# Recognition of a helix-turn-helix regulator by an antibody Fv

The target, a helix-turn-helix transcriptional regulator from Gammaproteobacteria: MATLTTNIRFIRLPEVIRTSGLSRSQIYRLCASGHFPQSVKLGEATAAWVEAEIQQWCAAQVAARNEQEAA

The starting Fv: VH: QVQLVQSGAEVKKPGASVKVSCKASGYTFTYYPIHWVRQAPGQGLEWMGWINPLFDKTNYAQKVQGRVTMTADTSTSTAYMDLRSLRSDDTAVYYCARTNEGGTPLVWGQGTTVTVSS VL: DIVMTQTPLSLSVTPGQPASISCKSSQSLLNVDGGNLLYWYLQKPGQPPQLLIYEGSNRASGVPDRFSGSGSGTDFTLKISRVEAEDVGIYYCMQLLQAPLTFGQGTKVEIK

This is the structural model for those sequences.
């Protein structure tokens, strides 16, 4: 049985949109500026993202909001 | 107040290296990437790359790929840009900039003048 | 790389008169959601750049309403309805559609 730490899940753009709440346009813009996790090319014209990195990004956004409110 | 304060001016010989620092304050350093942009005398702005401290990831402009290393020290909230094998056409003011939430470079450091001459 | 071309490169304006700067990109900056990933910066003498316009036409916080951005796709315009002394500097367009981020050559605006 694999441990939880050995499983990497790739997700495609529709699931990235669903998970992050960002539009397609926002995802590409934030990738270009370095603000959002970079995609991984899987084979020929396929882009995917590491799910754990998307979750980490989401957590950071919640933390940033909480800092703004604490001001 | 979000603020980026850069290290002082540098004078270097061709073939040397320079490491410019960018100290961030007023926000949590790992939540935003830092971009590096330079401007040669009398010239326009040229993007060099970014570093995202949260993921420890970088992306470098092709023109400087292989000569630049961007790093971040989260314990001091400081980003660094190390440019090696300097040439006279690397003479420029080097800026760091933090993005806003939408990914746009918004808060800029004061700039660091690097002069490369024999 | 997306090439950004600004015209004119230099502009001398009588105080109180309008100014107009063009920026053309080598490919469309319009995304599927209808946003144009085009940004305008002003670099005043001796200062770092400051954001004026984001996503083609939206003024950044604190930017006077005499600044306006327009255009879509590959053709964009920055207008200053009445140029003031504090508007002197170099104006740059920038695209955020893809890395590498690229700037226009800059337009120097002076008061004559």
């Amino acid at each position: 049985m694999a441990t939880l730490t050995t499983n990497i899940r790739f997700i495609r753009l529709p699931e990235v949109i669903r998970t992050s709440g960002l539009s397609r346009s926002q995802i590409y813009r934030l990738c270009a500026s370095g603000h959002f996790p970079q995609s991984v090319k899987l084979g020929e014209a396929t882009a995917a993202w590491v799910e754990a990195e998307i979750q980490q990004w989401c957590a950071a956004q919640v933390a940033a909001r909480n800092e703004q409110e604490a001001a | 107040q979000v603020q980026l304060v850069q290290s002082g001016a540098e004078v270097k010989k061709p073939g040397a290296s320079v490491k410019v620092s960018c100290k961030a304050s007023g926000y949590t350093f790992t939540y935003y990437p830092i971009h590096w942009v330079r401007q040669a005398p009398g010239q326009g702005l040229e993007w060099m790359g970014w570093i995202n401290p949260l993921f420890d990831k970088t992306n470098y402009a092709q023109k400087v790929q292989g000569r630049v290393t961007m790093t971040a020290d989260t314990s001091t909230s400081t980003a660094y840009m190390d440019l090696r094998s300097l040439r006279s056409d690397d003479t420029a003011v080097y800026y760091c900039a933090r993005t806003n939430e939408g990914g746009t470079p918004l808060v800029w450091g004061q700039g660091t003048t690097v002069t490369v001459s024999s | 790389d997306i090439v950004m071309t600004q015209t004119p490169l230099s502009l001398s304006v009588t105080p109180g008169q309008p100014a107009s700067i063009s920026c053309k990109s080598s490919q469309s900056l319009l995304n599927v959601d209808g946003g144009n990933l085009l940004y305008w910066y002003l670099q005043k003498p001796g200062q770092p750049p400051q954001l004026l316009i984001y996503e083609g036409s939206n003024r950044a916080s604190g930017v006077p309403d005499r600044f306006s951005g327009s255009g879509s796709g590959t053709d964009f315009t920055l207008k200053i309805s009445r140029v003031e002394a504090e508007d002197v500097g170099i104006y740059y367009c920038m695209q955020l559609l893809q890395a590498p981020l690229t700037f226009g050559q800059g337009t120097k605006v002076e008061i004559k």

The site ran from S23 along a helix bearing S25, R29 and S33, through the G34–Q38 loop, and included a helical face spanning E53 to Q68. Target residues carry no prefix, while H: and L: mark the binder's heavy and light chains, each numbered sequentially. Every verdict on binding came from a prediction, and the structures too were computed rather than measured.

## The heavy-chain loops and CDR-L1

Step 1, H:Y31W with L:L96Y, was predicted to impair binding relative to the start, the initial running best. Both edits enlarged a side chain, in CDR-H1 and CDR-L3 respectively. Neither design could be placed reliably on the target, so contacts offered no explanation.

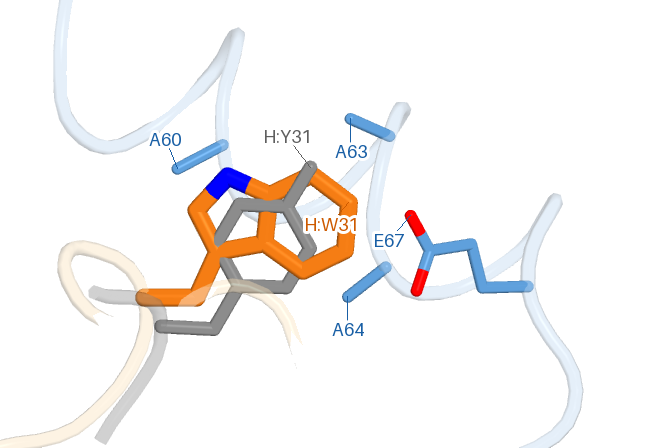
H:Y31W with target A60, A63, A64 and E67; close-ups show old side chains in gray, new ones in orange and target residues in blue. Here and below, any dashes link polar atoms that lie close in one sampled model; the text goes by what most predictions agree on, which may be fewer bonds.

Step 2 combined H:T28I and H:F55V and was expected to give a weaker binder. CDR-H1 lost a hydroxyl and CDR-H2 an aromatic ring, and the binding arrangement remained uncertain.

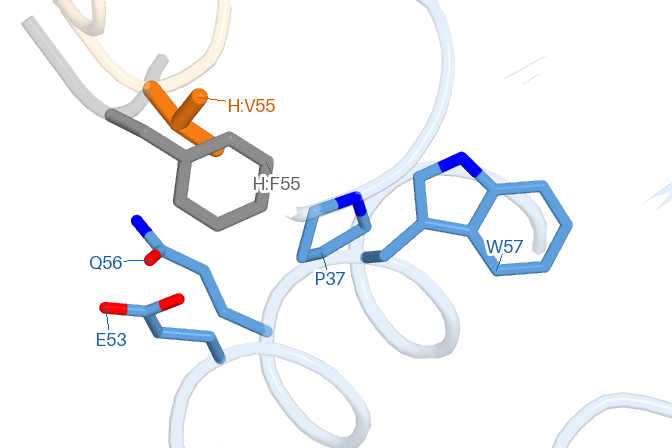
H:F55V with target P37, E53, Q56 and W57.

In step 3, H:Y31F and L:V32S were predicted to be harmless. The complex was now defined: H:F31 lay against the nonpolar patch of A60, A63 and A64, and L:S32 grazed S25. With no clear gain, however, the start remained the running best.

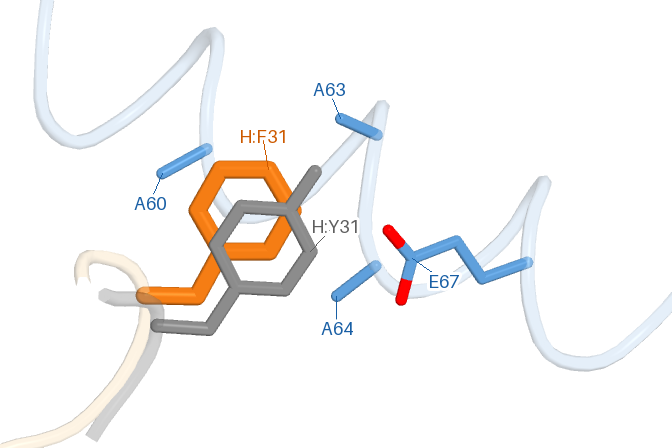
H:Y31F with target A60, A63, A64 and E67.

H:N52D and H:G103K, in step 4, were predicted to be harmful. They introduced charges into CDR-H2 and CDR-H3, but no dependable model showed what those charges met.

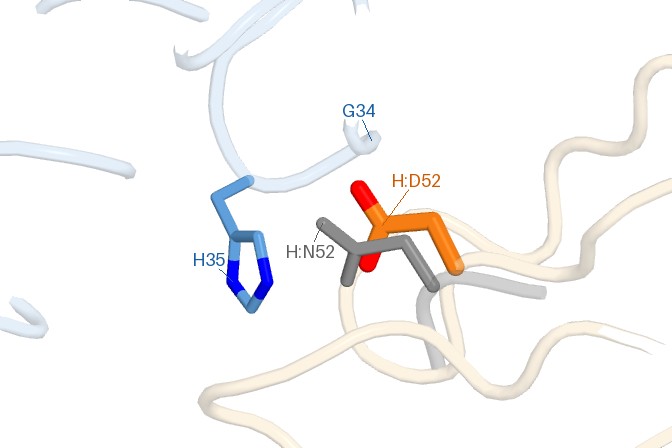
H:N52D with target G34 and H35.

Step 5 made L:N31D and L:L37N, which were predicted to improve binding greatly. In place of the start's uncertain arrangement, CDR-L1 now engaged a target helix. L:D31 formed a salt bridge with R29 and nestled against S25 with a hydrogen bond, while L:N37 hydrogen-bonded to R29. A carboxylate and an amide both suit arginine's guanidinium group, which plausibly explained their joint effect. This variant became the running best.

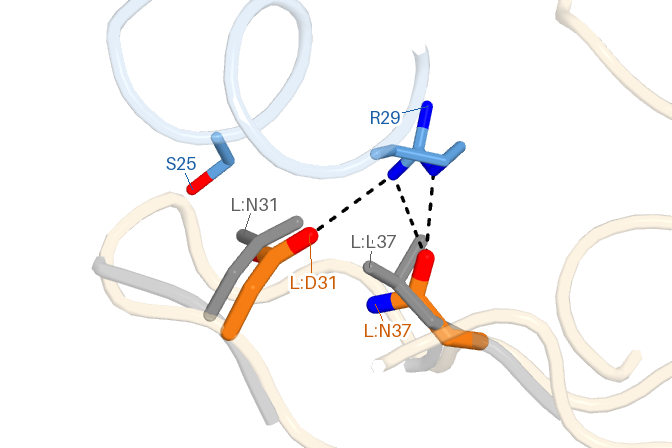
L:N31D and L:L37N with target S25 and R29.

## Around the G34–Q38 loop and the R29 helix

Step 6 paired H:N52D with L:L96T and was expected to yield a much weaker binder. H:N52 had hydrogen-bonded to the G34 backbone, whereas aspartate, which lacks the amide donor, only brushed G34. L:L96 had rested on R29 and S33, but the smaller threonine scarcely reached R29. The backbone bond from L:D33 to S25 also disappeared.

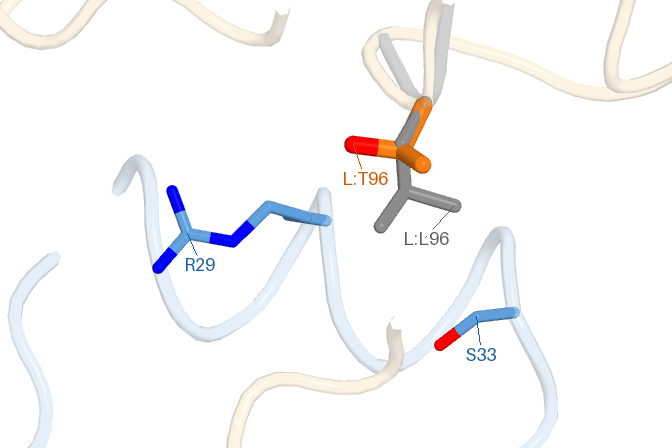
L:L96T with target R29 and S33.

In step 7, H:T99V and L:V32S were predicted to be helpful, and both were carried forward. In CDR-H3, threonine had only skimmed S33 and H35, while the similarly shaped but nonpolar valine packed against H35. L:S32 exchanged valine's contact with R24 for backbone and side-chain hydrogen bonds to S25, although L:D33 lost a bond to that serine. Either edit could have supplied the gain.

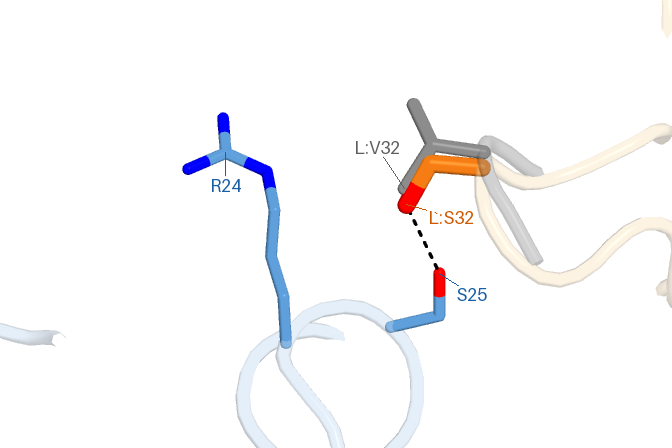
L:V32S with target R24 and S25.

H:N52R and L:L96W, in step 8, were predicted to impair binding severely. The old residues had bonded to G34 and leaned on R29 and S33, respectively; with the new ones, the Fv had no reliable placement. The larger side chains may have lacked room.

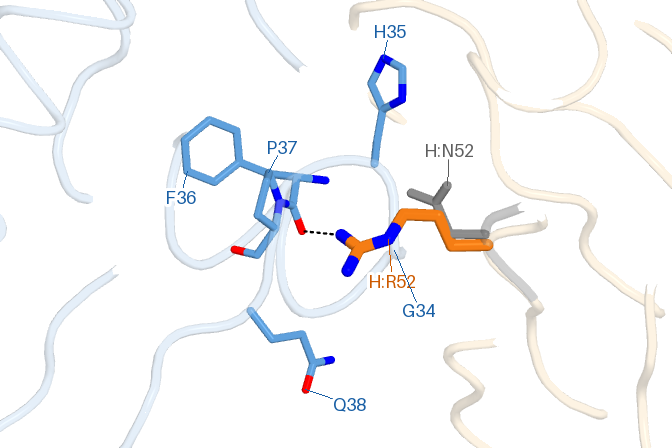
H:N52R with target G34, H35, F36, P37 and Q38.

Step 9 brought together H:W50Y, H:N52F and L:N37Y, and a far weaker binder was expected. The replaced residues had hydrogen-bonded to the A32 backbone, the G34 backbone and R29, respectively. No trustworthy complex emerged, so the damage could not be traced to any one edit.

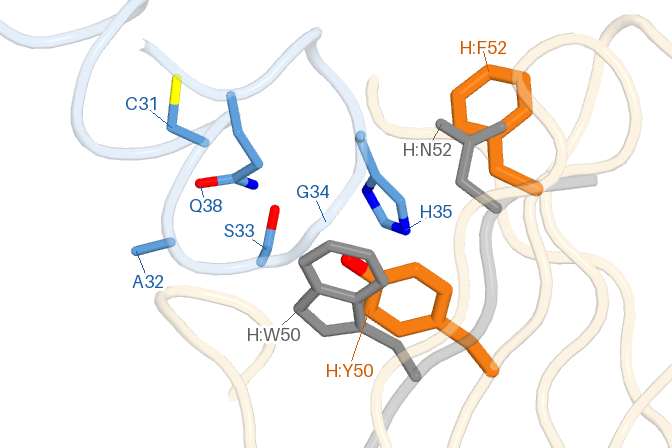
H:W50Y and H:N52F with target C31, A32, S33, G34, H35 and Q38.

Step 10, H:P33V with L:A99F, was predicted to be very harmful. Valine kept proline's contacts with G34 and H35, and phenylalanine, like alanine, merely grazed A32. H:Y32 lost its packing against H35, perhaps because proline had helped shape CDR-H1, but the contacts hardly explained so large an effect.

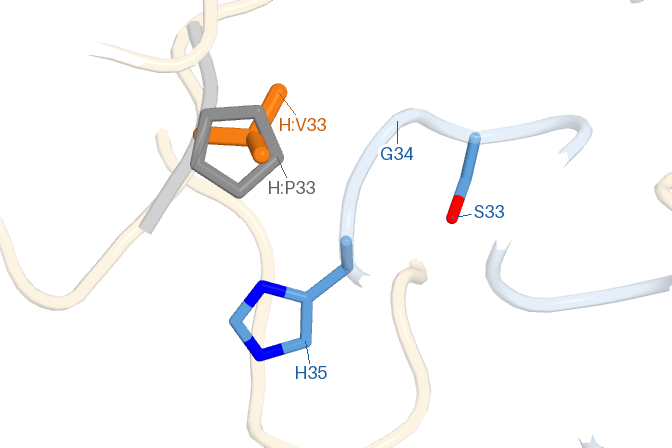
H:P33V with target S33, G34 and H35.

In step 11, H:N52S and L:D31S were predicted to leave binding about unchanged and were not kept. The serines gave up the G34 hydrogen bond and the R29 salt bridge, and L:S32 lost its bonds to S25. New hydrogen bonds may have compensated, joining the H:L54 backbone to Q56, L:S32 to R24, and L:D33 to the S25 backbone. Neither the G34 bond nor the salt bridge therefore appeared indispensable.

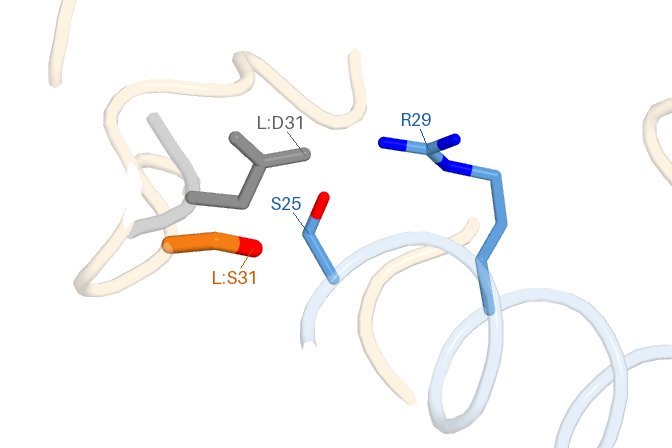
L:D31S with target S25 and R29.

## The alanine patch

Step 12 combined H:Y31A, L:Y39L and L:A99V and was predicted to impair binding. The H:Y31 ring had covered A60, A63, A64 and E67, whereas alanine made only glancing contacts. L:L39 lost tyrosine's faint touch on R29, and L:L96 no longer packed against S33. Closer contact of L:V99 with A32 and H:T28 with A64, plus a bond from L:D33 to S25, apparently did not make up for these losses.

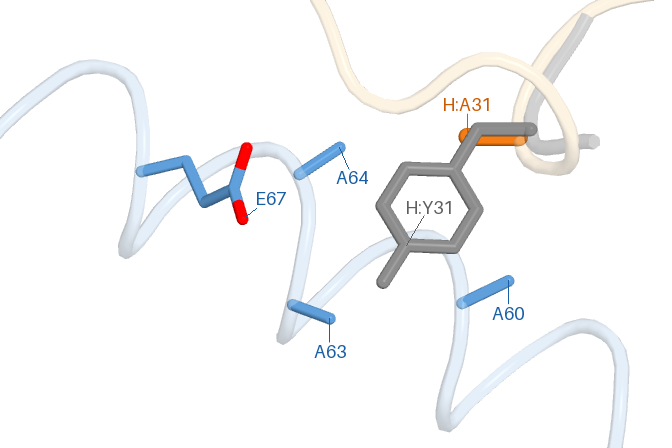
H:Y31A with target A60, A63, A64 and E67.

With H:Y31F, H:L106S and L:G35I, step 13 was expected to give a stronger binder and supplied the new running best. Phenylalanine gave up the contact with E67 but still covered the alanines, whose methyl groups have no use for a hydroxyl. L:I35 gained a light touch on R29, and neither H:L106 nor H:S106 contacted the target steadily. These modest changes did not reveal which edit mattered.

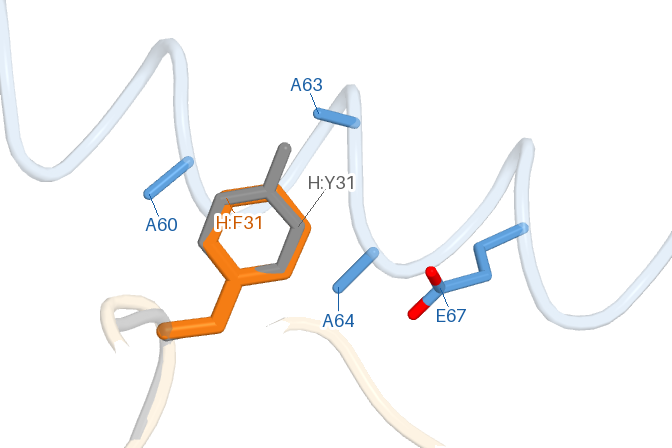
H:Y31F with target A60, A63, A64 and E67.

## The helix end at S33 and its flanks

Step 14, H:W50T with L:A99T, was predicted to impair binding sharply. The CDR-H2 tryptophan had spanned S33, G34 and Q38 while hydrogen-bonding to the A32 backbone. Threonine barely reached S33 and G34, and the H:G103 backbone lost its bond to S33. L:T99 sat more snugly on A32 than alanine had, but this seemingly could not offset the missing indole.

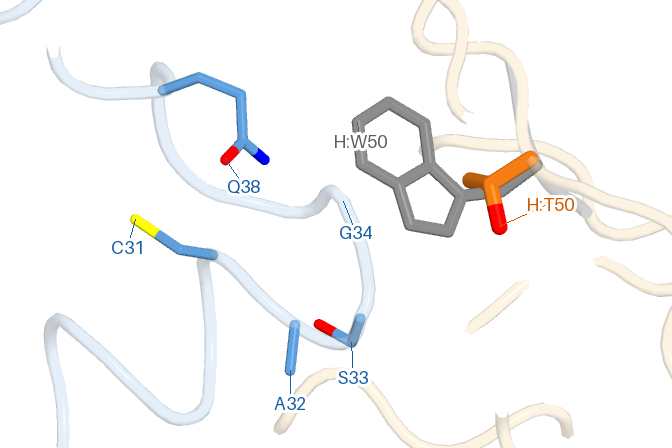
H:W50T with target C31, A32, S33, G34 and Q38.

H:G102N and L:S32G, in step 15, were predicted to be harmless but did not displace the running best. H:N102 skimmed L30 just as glycine had. L:G32 bonded to S25 through its backbone, suggesting that the main chain could stand in for the serine hydroxyl.

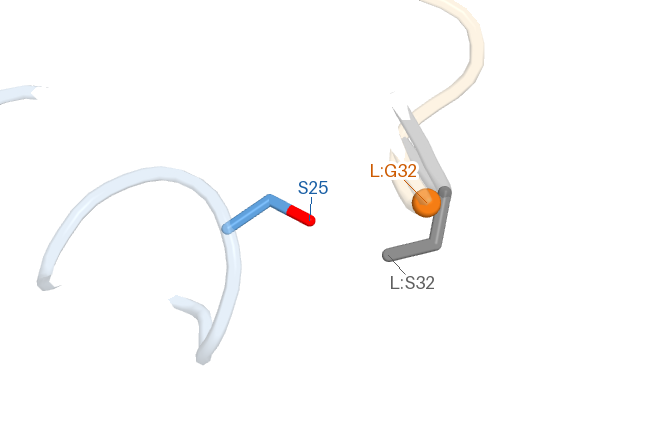
L:S32G with target S25.

Step 16 made H:V99I and L:N37L, a pair predicted to be strongly harmful. Isoleucine traded valine's packing on H35 for a backbone hydrogen bond, and leucine lay against R29 without being able to replace asparagine's bond. H:E101 gained a salt bridge to R29 and contact with L30, and L:L97 also met R29. However, H:Y32 lost its packing against H35, and S33 lost both its bond to H:G103 and its packing with L:L96. The new contacts seemed to come at the expense of the central fit.

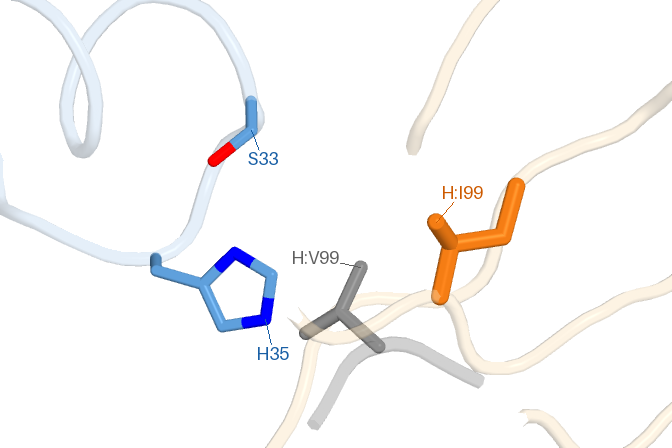
H:V99I with target S33 and H35.

In step 17, H:Y32H and H:W50Q were expected to make a much weaker binder. Histidine only brushed target H35, where tyrosine had packed. Glutamine retained contact with S33 and G34 but lost tryptophan's reach to Q38 and its bond to A32. A new backbone bond from H:F31 to H35 was apparently a poor substitute for the larger rings.

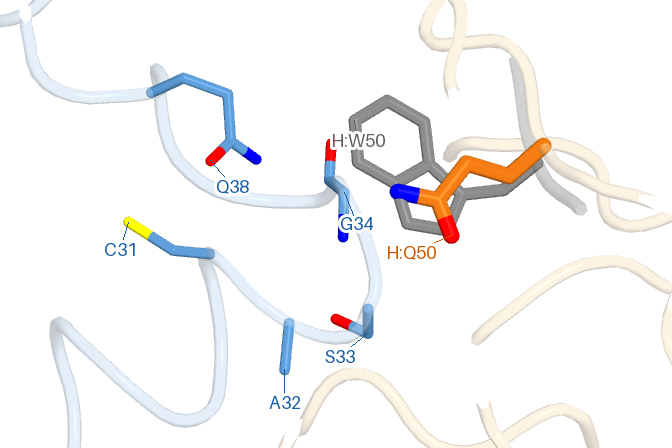
H:W50Q with target C31, A32, S33, G34 and Q38.

Step 18 combined H:F55W, H:E101L and L:D33Q and was predicted to impair binding greatly. Tryptophan kept phenylalanine's packing with P37, E53 and W57, added F36, and met Q56 through a hydrogen bond instead. H:L101 lost glutamate's bond to Q68, while L:Q33 only rested on S23, without aspartate's hydrogen bond there or its contact with S25. S25 switched its bond from L:S32 to L:D31, and the backbones of H:F31, H:N100 and H:L101 bonded to H35. The lost polar contacts at the edges may have outweighed these gains, although crowding by tryptophan was also possible.

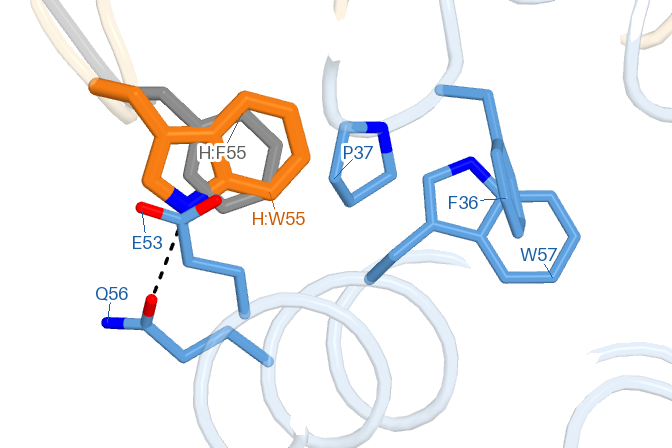
H:F55W with target F36, P37, E53, Q56 and W57.

## The whole interface

The best design was that of step 13, expected to be a far stronger binder than the start. It carried H:Y31F, H:T99V, H:L106S, L:N31D, L:V32S, L:G35I and L:L37N.

Its sequence: VH: QVQLVQSGAEVKKPGASVKVSCKASGYTFTFYPIHWVRQAPGQGLEWMGWINPLFDKTNYAQKVQGRVTMTADTSTSTAYMDLRSLRSDDTAVYYCARVNEGGTPSVWGQGTTVTVSS VL: DIVMTQTPLSLSVTPGQPASISCKSSQSLLDSDGINNLYWYLQKPGQPPQLLIYEGSNRASGVPDRFSGSGSGTDFTLKISRVEAEDVGIYYCMQLLQAPLTFGQGTKVEIK

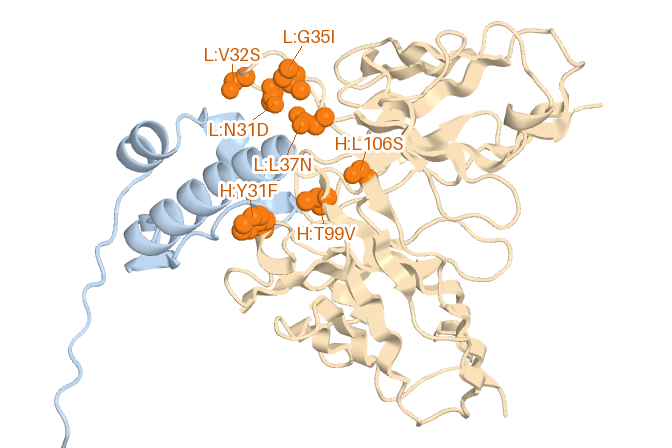
The final complex, with the target pale blue, the binder pale orange and side chains that differ from the start as orange spheres.

Because edits always came in groups, the preferences of single positions remained inferences. At the centre, from A32 to Q38, the predictions favored the broad, hydrogen-bonding indole of H:W50, close packing by H:Y32, H:P33, H:V99 and L:L96, and a small neutral polar residue at H:52. On the E53–Q68 helix, they favored phenyl rings at H:31, over the alanines, and at H:55, against P37 and W57, with polar H:T28 and H:E101 reaching E67 and Q68. Around S23, S25 and R29, they favored short polar side chains: L:N37, aspartate or possibly serine at L:31, and L:D33, with serine or glycine at L:32.

The predictions disfavored combinations that replaced H:W50 or L:L96, put charge or bulk at H:52, removed the ring at H:31, or set leucine or tyrosine at L:37. Extra contacts were no advantage in variants that also loosened the fit around S33 and H35.